Designing a minibinder against a ricin B lectin domain protein

A phenylalanine closes the chain of this target, a ricin B lectin domain-containing protein from Streptomycetaceae, and its ring lies at the site addressed by our 71-residue minibinder. All structures and outcomes here come from prediction, so real binding may differ.

Target sequence: MSLDEEKLMKKLASRMLKRRMAAVVVSATALIATGLTATPASADGGIEIRLKDGYCLDIPNGNAVAGAQIREWTCNGSMAQRWAFASVDSTHFLIYSYDNHTLCLNNWEGGDKTGNHIKLYTCANSPDGSFNWVYKGTGIQMQPRVASQNCLNAWGGSAQGAEIRLYPCLDVPNENF

Starting binder: MKEKIDALLEQVEALKEEYMPGPPSEIFFALHNIDMELEELRAAIDDEDAEEKFERIKRKFNVVKRKIESE

Predicted starting complex, target first:
């Protein structure tokens, strides 16, 4: 078996799988009608963003409004903990609330500064409204586009309700995803 | 139980490679979340509810696989 054959098979599989996403999302919604589960089977709407400390990124009180301070909270599968991503270029993304698609994670004070708050704000392809990921060992660190020295962090250490803010990038569970 | 976890981890990690090193997507992050859950389960394999947790994780993986297959 040639290396070219293996590369082709991987490429074809990836391309074929990507072409059907939109149709399946609609079909998954229709399949809810066959199940009587307490939670919607369309729980594949949006994605959980989980830290290695065991908490999830969360919109307090489920109130998806501009200025809402993002925290970490016990993972509960609610809309307050569901997110979606939109590529703005090859390395940067908007991370928007699945509950309110007009609002995104935002580096509130701007710049690469320790202590900056991560809040919801109007989605825009902007230095403070877009993010990148850095692979770190087995985990991921997240940074606003403008940040090279600070990462999203559960401020003050891992705790129920800790605010998500910028802190120097460390390889610790309250900064790794 | 350990064998089932390791077999599923192998599948999850193989699929994650299809999306690396590019920018993370929703599919990649869903696979990454499952990877973390399996590693946590592997460390807690003697817990009374380990089998139930495995079945929940497997259902999550099957949902992600269907999304991948429909792309």
């Amino acid at each position: 078996m040639s290396l070219d054959e293996e590369k082709l098979m991987k490429k074809l599989a990836s391309r074929m799988l990507k072409r059907r996403m939109a149709a399946v999302v609609v079909s998954a919604t229709a399949l809810i009608a066959t199940g009587l589960t307490a939670t919607p089977a369309s729980a594949d709407g949006g994605i959980e963003i989980r830290l290695k400390d065991g908490y999830c990124l969360d919109i307090p009180n489920g109130n998806a409004v501009a200025g809402a301070q993002i925290r970490e909270w016990t993972c509960n599968g609610s809309m307050a903990q569901r997110w979606a991503f939109a590529s703005v270029d090859s390395t940067h993304f908007l991370i928007y609330s699945y509950d309110n698609h007009t609002l995104c994670l935002n580096n509130w004070e701007g710049g690469d500064k320790t202590g900056n708050h991560i809040k919801l704000y109007t989605c825009a392809n902007s230095p403070d409204g877009s993010f990148n990921w850095v692979y770190k060992g087995t985990g991921i660190q997240m940074q606003p586009r403008v940040a090279s020295q600070n990462c999203l962090n559960a401020w003050g250490g891992s705790a129920q309700g800790a605010e998500i803010r910028l802190y120097p990038c460390l390889d610790v569970p309250n900064e790794n995803f | 139980m350990k064998e089932k976890i390791d077999a599923l981890l192998e599948q999850v990690e193989a699929l994650k490679e299809e999306y690396m090193p590019g920018p993370p997507s929703e599919i990649f992050f869903a696979l990454h979340n499952i990877d973390m859950e399996l590693e946590e389960l592997r460390a807690a394999i003697d817990d009374e509810d380990a089998e139930e947790k495995f079945e929940r994780i497997k259902r999550k993986f099957n949902v992600v696989k269907r999304k991948i297959e429909s792309e």

At the start, the binder's second helix lays Phe29 against target Ile47, Ile49, Phe85, Ile140 and Met142, while binder His32 and Met36 meet the terminal Phe177. Mutations are always in the binder, and each design is compared with the baseline, the best design so far.

Design 1. Per the model, phenylalanine in place of Tyr19, glutamate in place of Pro23, arginine in place of Ala30 and aspartate in place of Glu37 together probably boost affinity. Arg30 packs against target Ile47 and hydrogen-bonds to the Gly46 backbone, where alanine hardly reached. Asp37 turns a glancing contact with target Arg50 into a salt bridge. Position 19 stays unengaged, and Glu23 gives up proline's packing on target Ser90 and Phe93. The new polar contacts may explain the gain, though none is tested alone. This becomes the baseline.

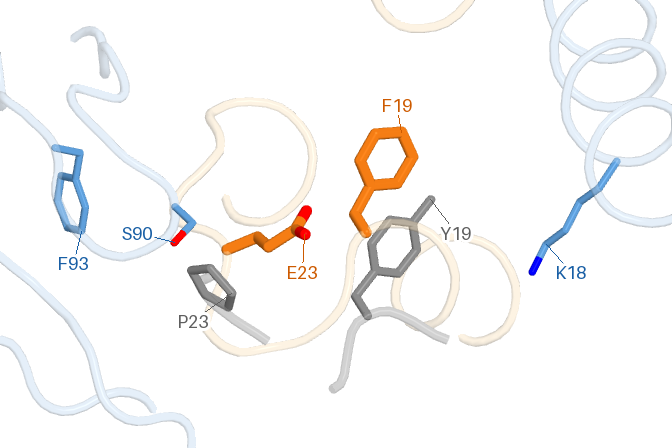
Glutamate in place of Pro23 and phenylalanine in place of Tyr19 near target Lys18, Ser90 and Phe93, with old side chains gray, new ones orange and target residues blue. Throughout, dashed lines are the polar contacts of just the one model drawn; the text counts only contacts that most of the models share.

Design 2. With tyrosine in place of Phe28, the binder's predicted hold is about unchanged. The ring still rests on target Trp133 and gains a hydrogen bond to the Phe177 backbone, but binder Arg30 loses its bond to target Gly46, perhaps evening things out. The baseline stands.

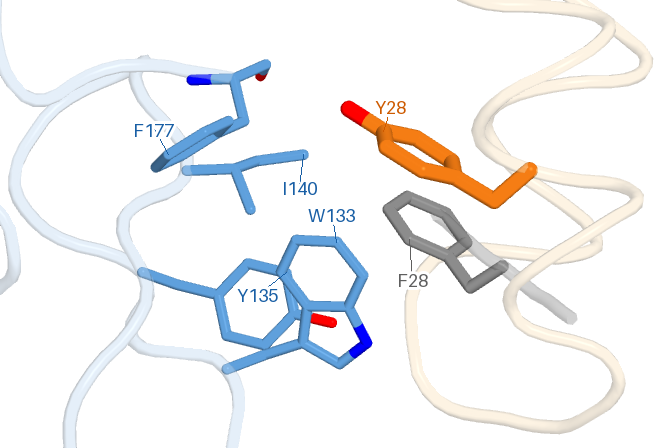
Tyrosine in place of Phe28, with target Trp133, Tyr135, Ile140 and Phe177.

Design 3. Under glutamine in place of both Glu26 and Met36, leucine in place of Arg66 and arginine in place of Lys67, the interface is expected to weaken. Gln26 adds target Ala84 and Phe85, Arg67 pairs with target Asp44, and Leu66 finds no partner. However, Gln36 only grazes target Arg50 and Lys52, where methionine packed, and binder Pro24 leaves target Thr91, Phe93 and Trp133. The lost packing may outweigh the gains, and the set is dropped.

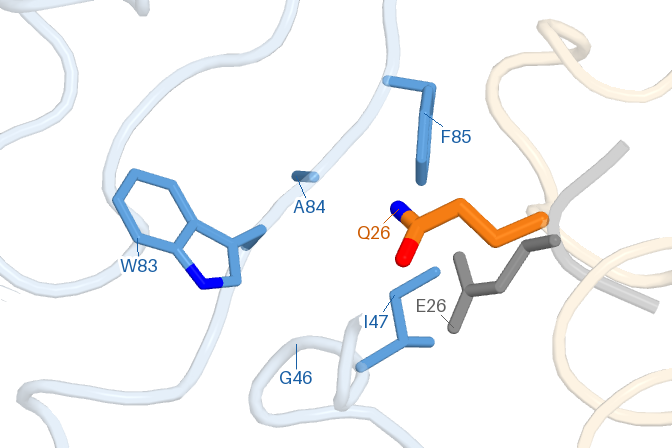
Glutamine in place of Glu26, with target Ile47, Ala84 and Phe85.

Design 4. Proline in place of Glu40 comes out weaker than the baseline in the prediction. The glutamate only brushed target Arg50, so little direct contact is lost. Proline lacks the backbone NH a helix needs, so it may disturb the second helix. Glu40 stays.

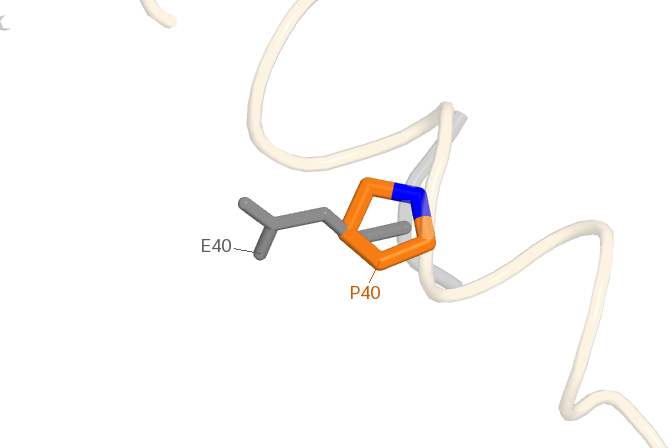
Proline in place of Glu40, with no target residue close enough to draw.

Design 5. Predicted binding with tyrosine in place of Arg66 holds about level. The arginine, on the third helix, hardly meets target Val26, and tyrosine makes no lasting contact, so the position seems peripheral. The baseline is kept.

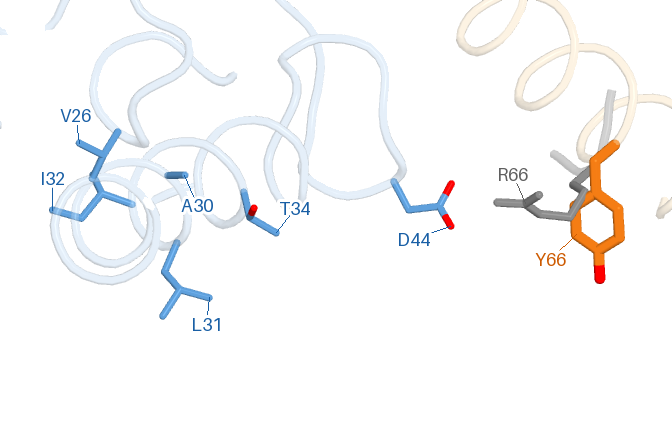
Tyrosine in place of Arg66, with target Val26, Ala30, Leu31 and Asp44.

Design 6. Aspartate in place of Pro24 probably leaves affinity much as it is, according to the model. This loop residue trades packing on target Thr91, Phe93 and Trp133 for salt bridges with target Arg15 and Arg19. It looks like an even exchange and is not adopted.

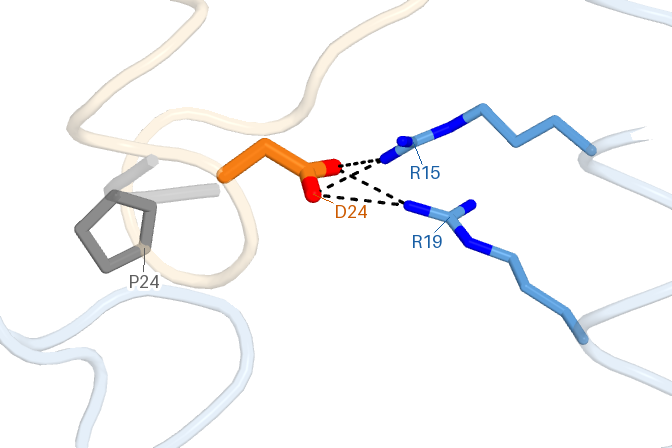
Aspartate in place of Pro24, with target Arg15 and Arg19.

Design 7. In the variant with phenylalanine in place of Glu26, the modelled grip is weaker. The ring keeps target Ile47 and adds Ala84 and Phe85, but binder Pro24 loses target Thr91, Phe93 and Trp133, as it does in design 3. Extra contact here may come at the cost of displacing the loop. The baseline remains.

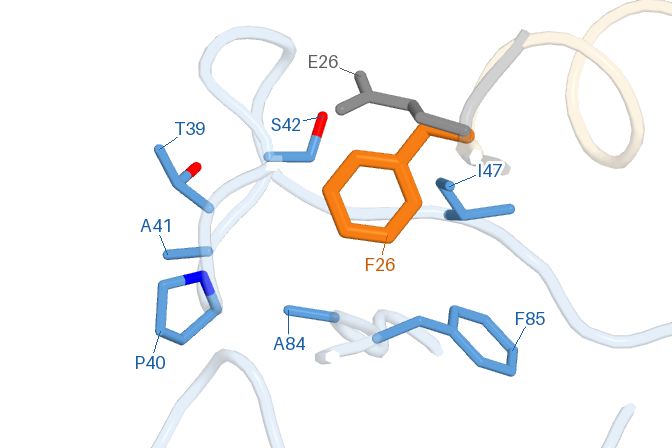
Phenylalanine in place of Glu26, with target Ile47, Ala84 and Phe85.

Design 8. With aspartate in place of Glu18, glutamine in place of Phe29, glutamate in place of Arg30 and lysine in place of Glu69, the interface is predicted to become far weaker. The model cannot place this binder reliably, so its contacts are unknown. I suspect the loss of Phe29, since a polar amide poorly suits the greasy patch around target Ile47, Phe85 and Ile140. Reversing the charge at 30, near target Glu48, could also hurt. All four are discarded.

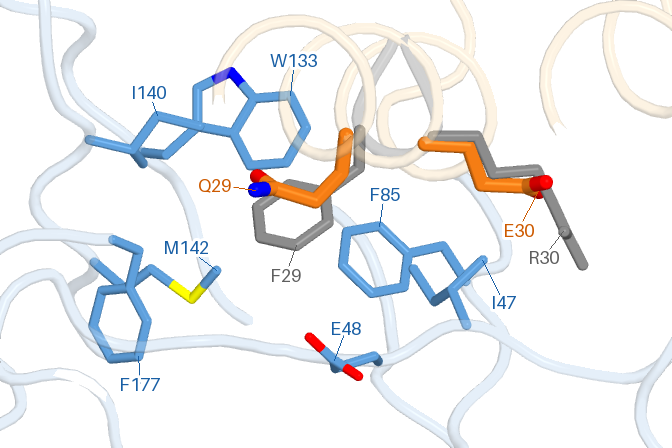
Glutamine in place of Phe29 and glutamate in place of Arg30, overlaid on the earlier pose with target Ile47, Glu48, Phe85 and Ile140.

Design 9. Against the baseline, alanine in place of Met20 is computed to be stronger. The methionine has no stable partner, and alanine only skims target Arg20, so the contacts do not explain the gain. This is the new baseline.

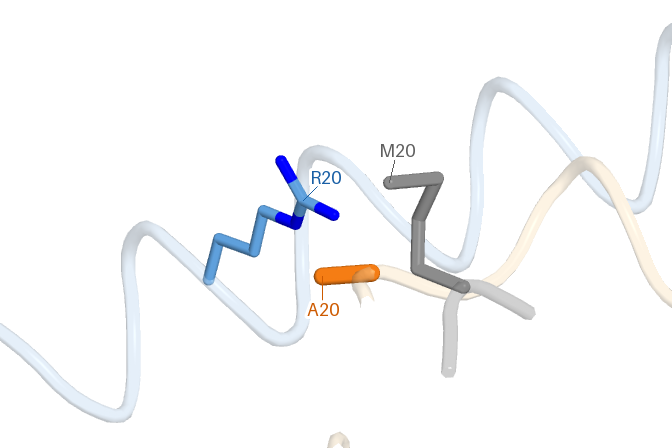
Alanine in place of Met20, with target Arg20.

Design 10. Predicted binding worsens with arginine in place of Pro21, tryptophan in place of Phe28 and isoleucine in place of Glu69. Trp28 keeps target Trp133, loses Tyr135, and reaches Ile140 and helical residues including Leu8 and Leu12. Arg21 comes near the like-charged target Arg19, and Ile69 swaps a hydrogen bond with target Arg15 for packing on Leu8. Blame cannot be assigned, and the set is dropped.

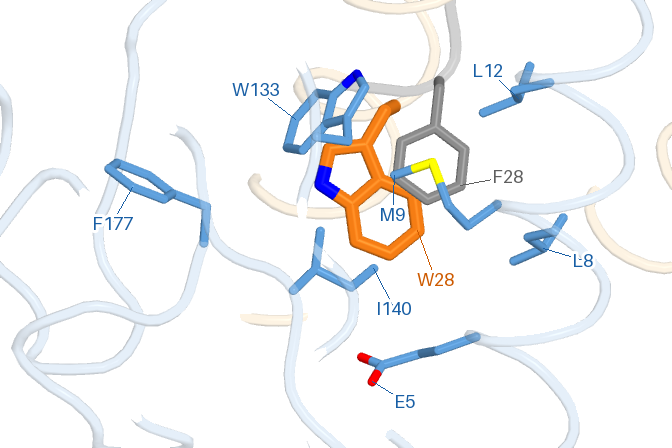
Tryptophan in place of Phe28, with target Leu8, Leu12, Trp133 and Ile140.

Design 11. The model suggests that tyrosine in place of Leu15 lowers affinity. Leucine, on the first helix, packs against target Met9 and Leu12, whereas tyrosine makes no settled contact. The bulkier, more polar ring presumably fits that surface poorly, so Leu15 stays.

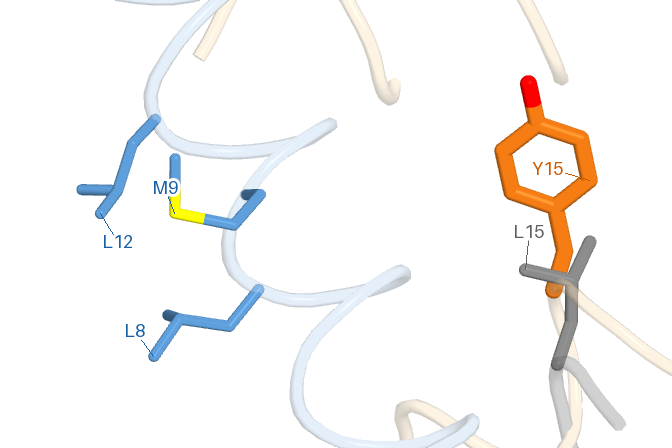
Tyrosine in place of Leu15, with target Leu8, Met9 and Leu12.

Design 12. With isoleucine in place of Glu69 alone, the binder's expected hold is weaker. Packing on target Lys7 and Leu8 replaces the backbone-mediated hydrogen bond with target Arg15. Glutamate may better suit this basic helix, and this mutation could account for some of design 10's decline. Glu69 is retained.

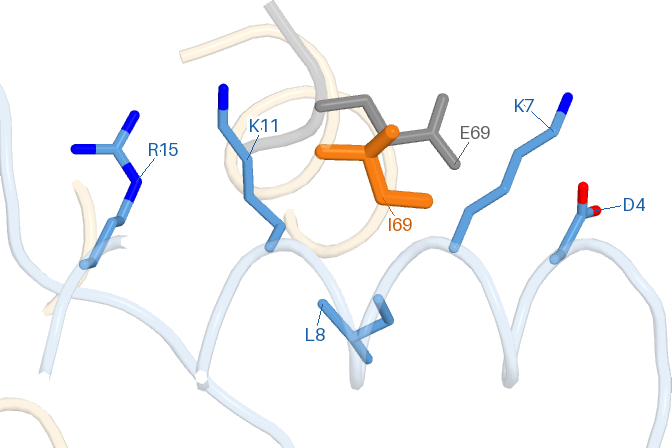
Isoleucine in place of Glu69, with target Lys7, Leu8, Lys11 and Arg15.

Design 13. Under arginine in place of Ala20, alanine in place of Glu26 and glutamate in place of Ser70, the computed interface becomes much weaker. Binder Arg20 sits close to target Arg19, a plausible source of repulsion. Ala26 keeps the contact with target Ile47, while Glu70 loses serine's faint touch on target Arg15. None is carried forward.

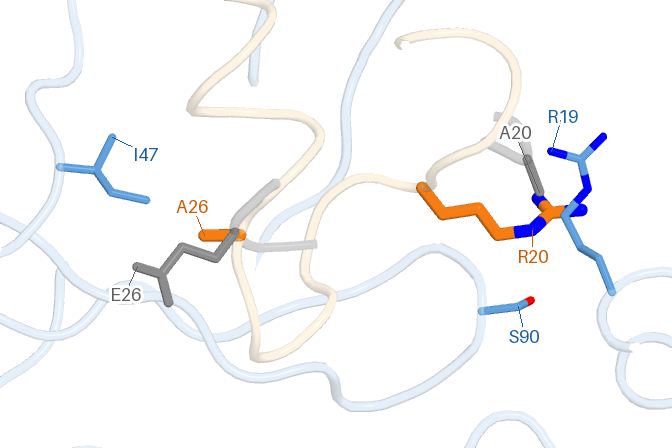
Arginine in place of Ala20 and alanine in place of Glu26, with target Arg19, Ile47 and Ser90.

Design 14. Alanine in place of Glu26, tryptophan in place of Phe28 and glutamine in place of His32 are together predicted to be far stronger than the baseline. Ala26 touches target Phe85 as well as Ile47. Position 28 moves from target Trp133 and Tyr135 onto Gly139 and Ile140. Gln32 gives up Ile140 but keeps histidine's packing and backbone hydrogen bond at target Phe177, and adds a bond to the Thr138 backbone. As the pose shifts, binder Glu13 and Lys16 also reach Thr138. Ala26 and Trp28 each appear in an earlier, weaker design, so context seems to matter, and Gln32 is never tested alone. The trio becomes the baseline.

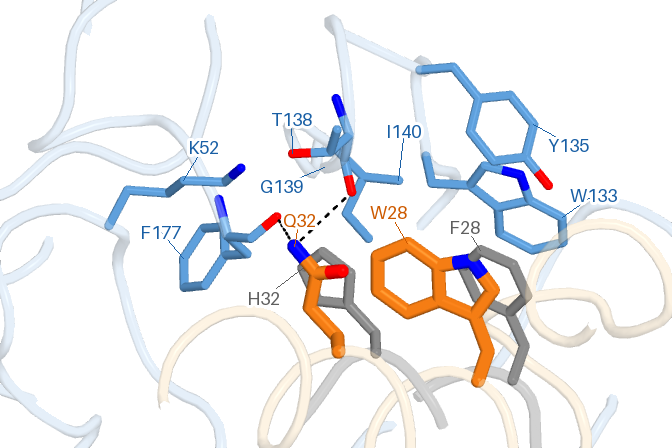
Glutamine in place of His32 and tryptophan in place of Phe28, with target Thr138, Gly139, Ile140 and Phe177.

Design 15. Modelled binding with tyrosine in place of Phe19, asparagine in place of Gly22 and leucine in place of Met36 worsens sharply. Tyr19 loses phenylalanine's packing on target Leu12 and Arg15, and Asn22 only brushes target Tyr135. Leu36 keeps target Arg50 but loses Lys52 and Phe177, perhaps for want of methionine's flexible reach. The baseline stands.

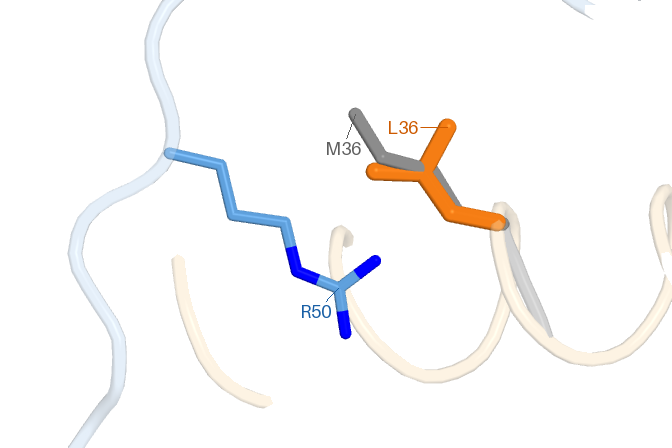
Leucine in place of Met36, with target Arg50.

Design 16. Per the model, serine in place of Pro21, tyrosine in place of Trp28 and glutamine in place of Met36 probably lower affinity a great deal. Proline lies against target Trp133, Tyr135 and Ile140, but serine keeps only Tyr135. Gln36 retains only target Arg50. Tyr28 hydrogen-bonds to the target's Phe177 backbone, which apparently cannot offset the lost packing. These are dropped.

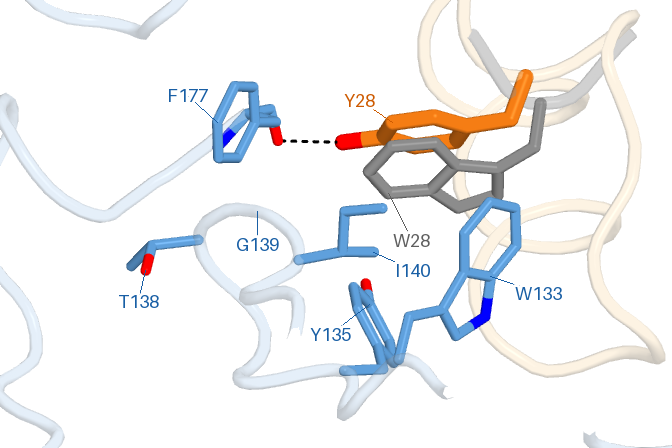
Tyrosine in place of Trp28, with target Trp133, Gly139, Ile140 and Phe177.

Design 17. In the variant with leucine in place of Gly22, arginine in place of Gln32 and glutamate in place of Asp37, the predicted hold is far weaker. No trustworthy pose emerges, so explanations are guesses. Leucine may crowd the loop against target Phe85 and Trp133, and arginine may disrupt glutamine's hydrogen bonds while bringing positive charge near target Lys52. Glu37 may pair less well with target Arg50. The baseline is kept.

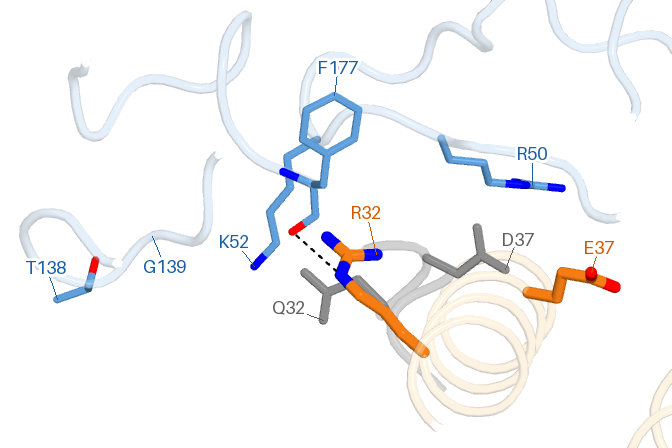
Arginine in place of Gln32 and glutamate in place of Asp37, with target Arg50, Lys52, Thr138 and Phe177.

The best overall is design 14, which includes the mutations of designs 1 and 9. It is predicted to bind far better than the start, with a confidently modelled interface.

Final binder: MKEKIDALLEQVEALKEEFAPGEPSAIWFRLQNIDMDLEELRAAIDDEDAEEKFERIKRKFNVVKRKIESE

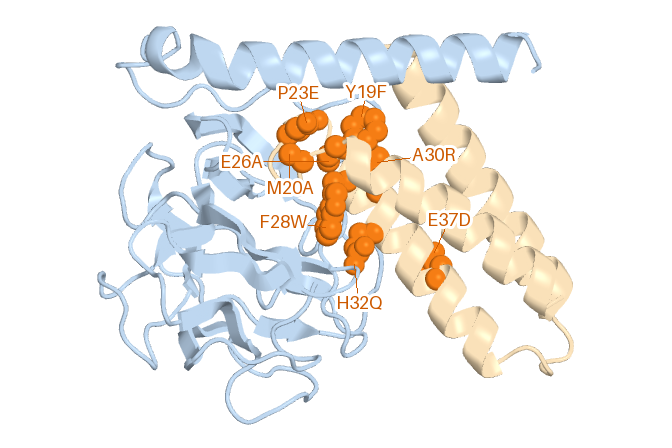
The final complex, with the target pale blue, the binder pale orange and side chains that differ from the start as orange spheres.

The predictions favor a hydrophobic center on the binder, with Phe29 on target Phe85 and Ile140, Trp28 on Gly139 and Ile140, and Pro21 against Trp133 and Tyr135. Beside it, they favor an amide at 32 for the target's Thr138 and Phe177 backbone, and a long, flexible methionine at 36 across Arg50, Lys52 and Phe177. At the rim, they favor complementary charges, with binder Asp37 facing target Arg50 and binder Arg30 facing target Asp44. Binder Leu15 and Phe19 supply nonpolar packing on target Leu12, while positions 20, 22 and 26 are small in the best design. They disfavor proline at 40, tyrosine at 15, phenylalanine at 26, isoleucine at 69 and, less certainly, positive charge near target Arg19 or polar replacements in the hydrophobic center. Many of these preferences rest on grouped mutations, so they are better supported as combinations than individually.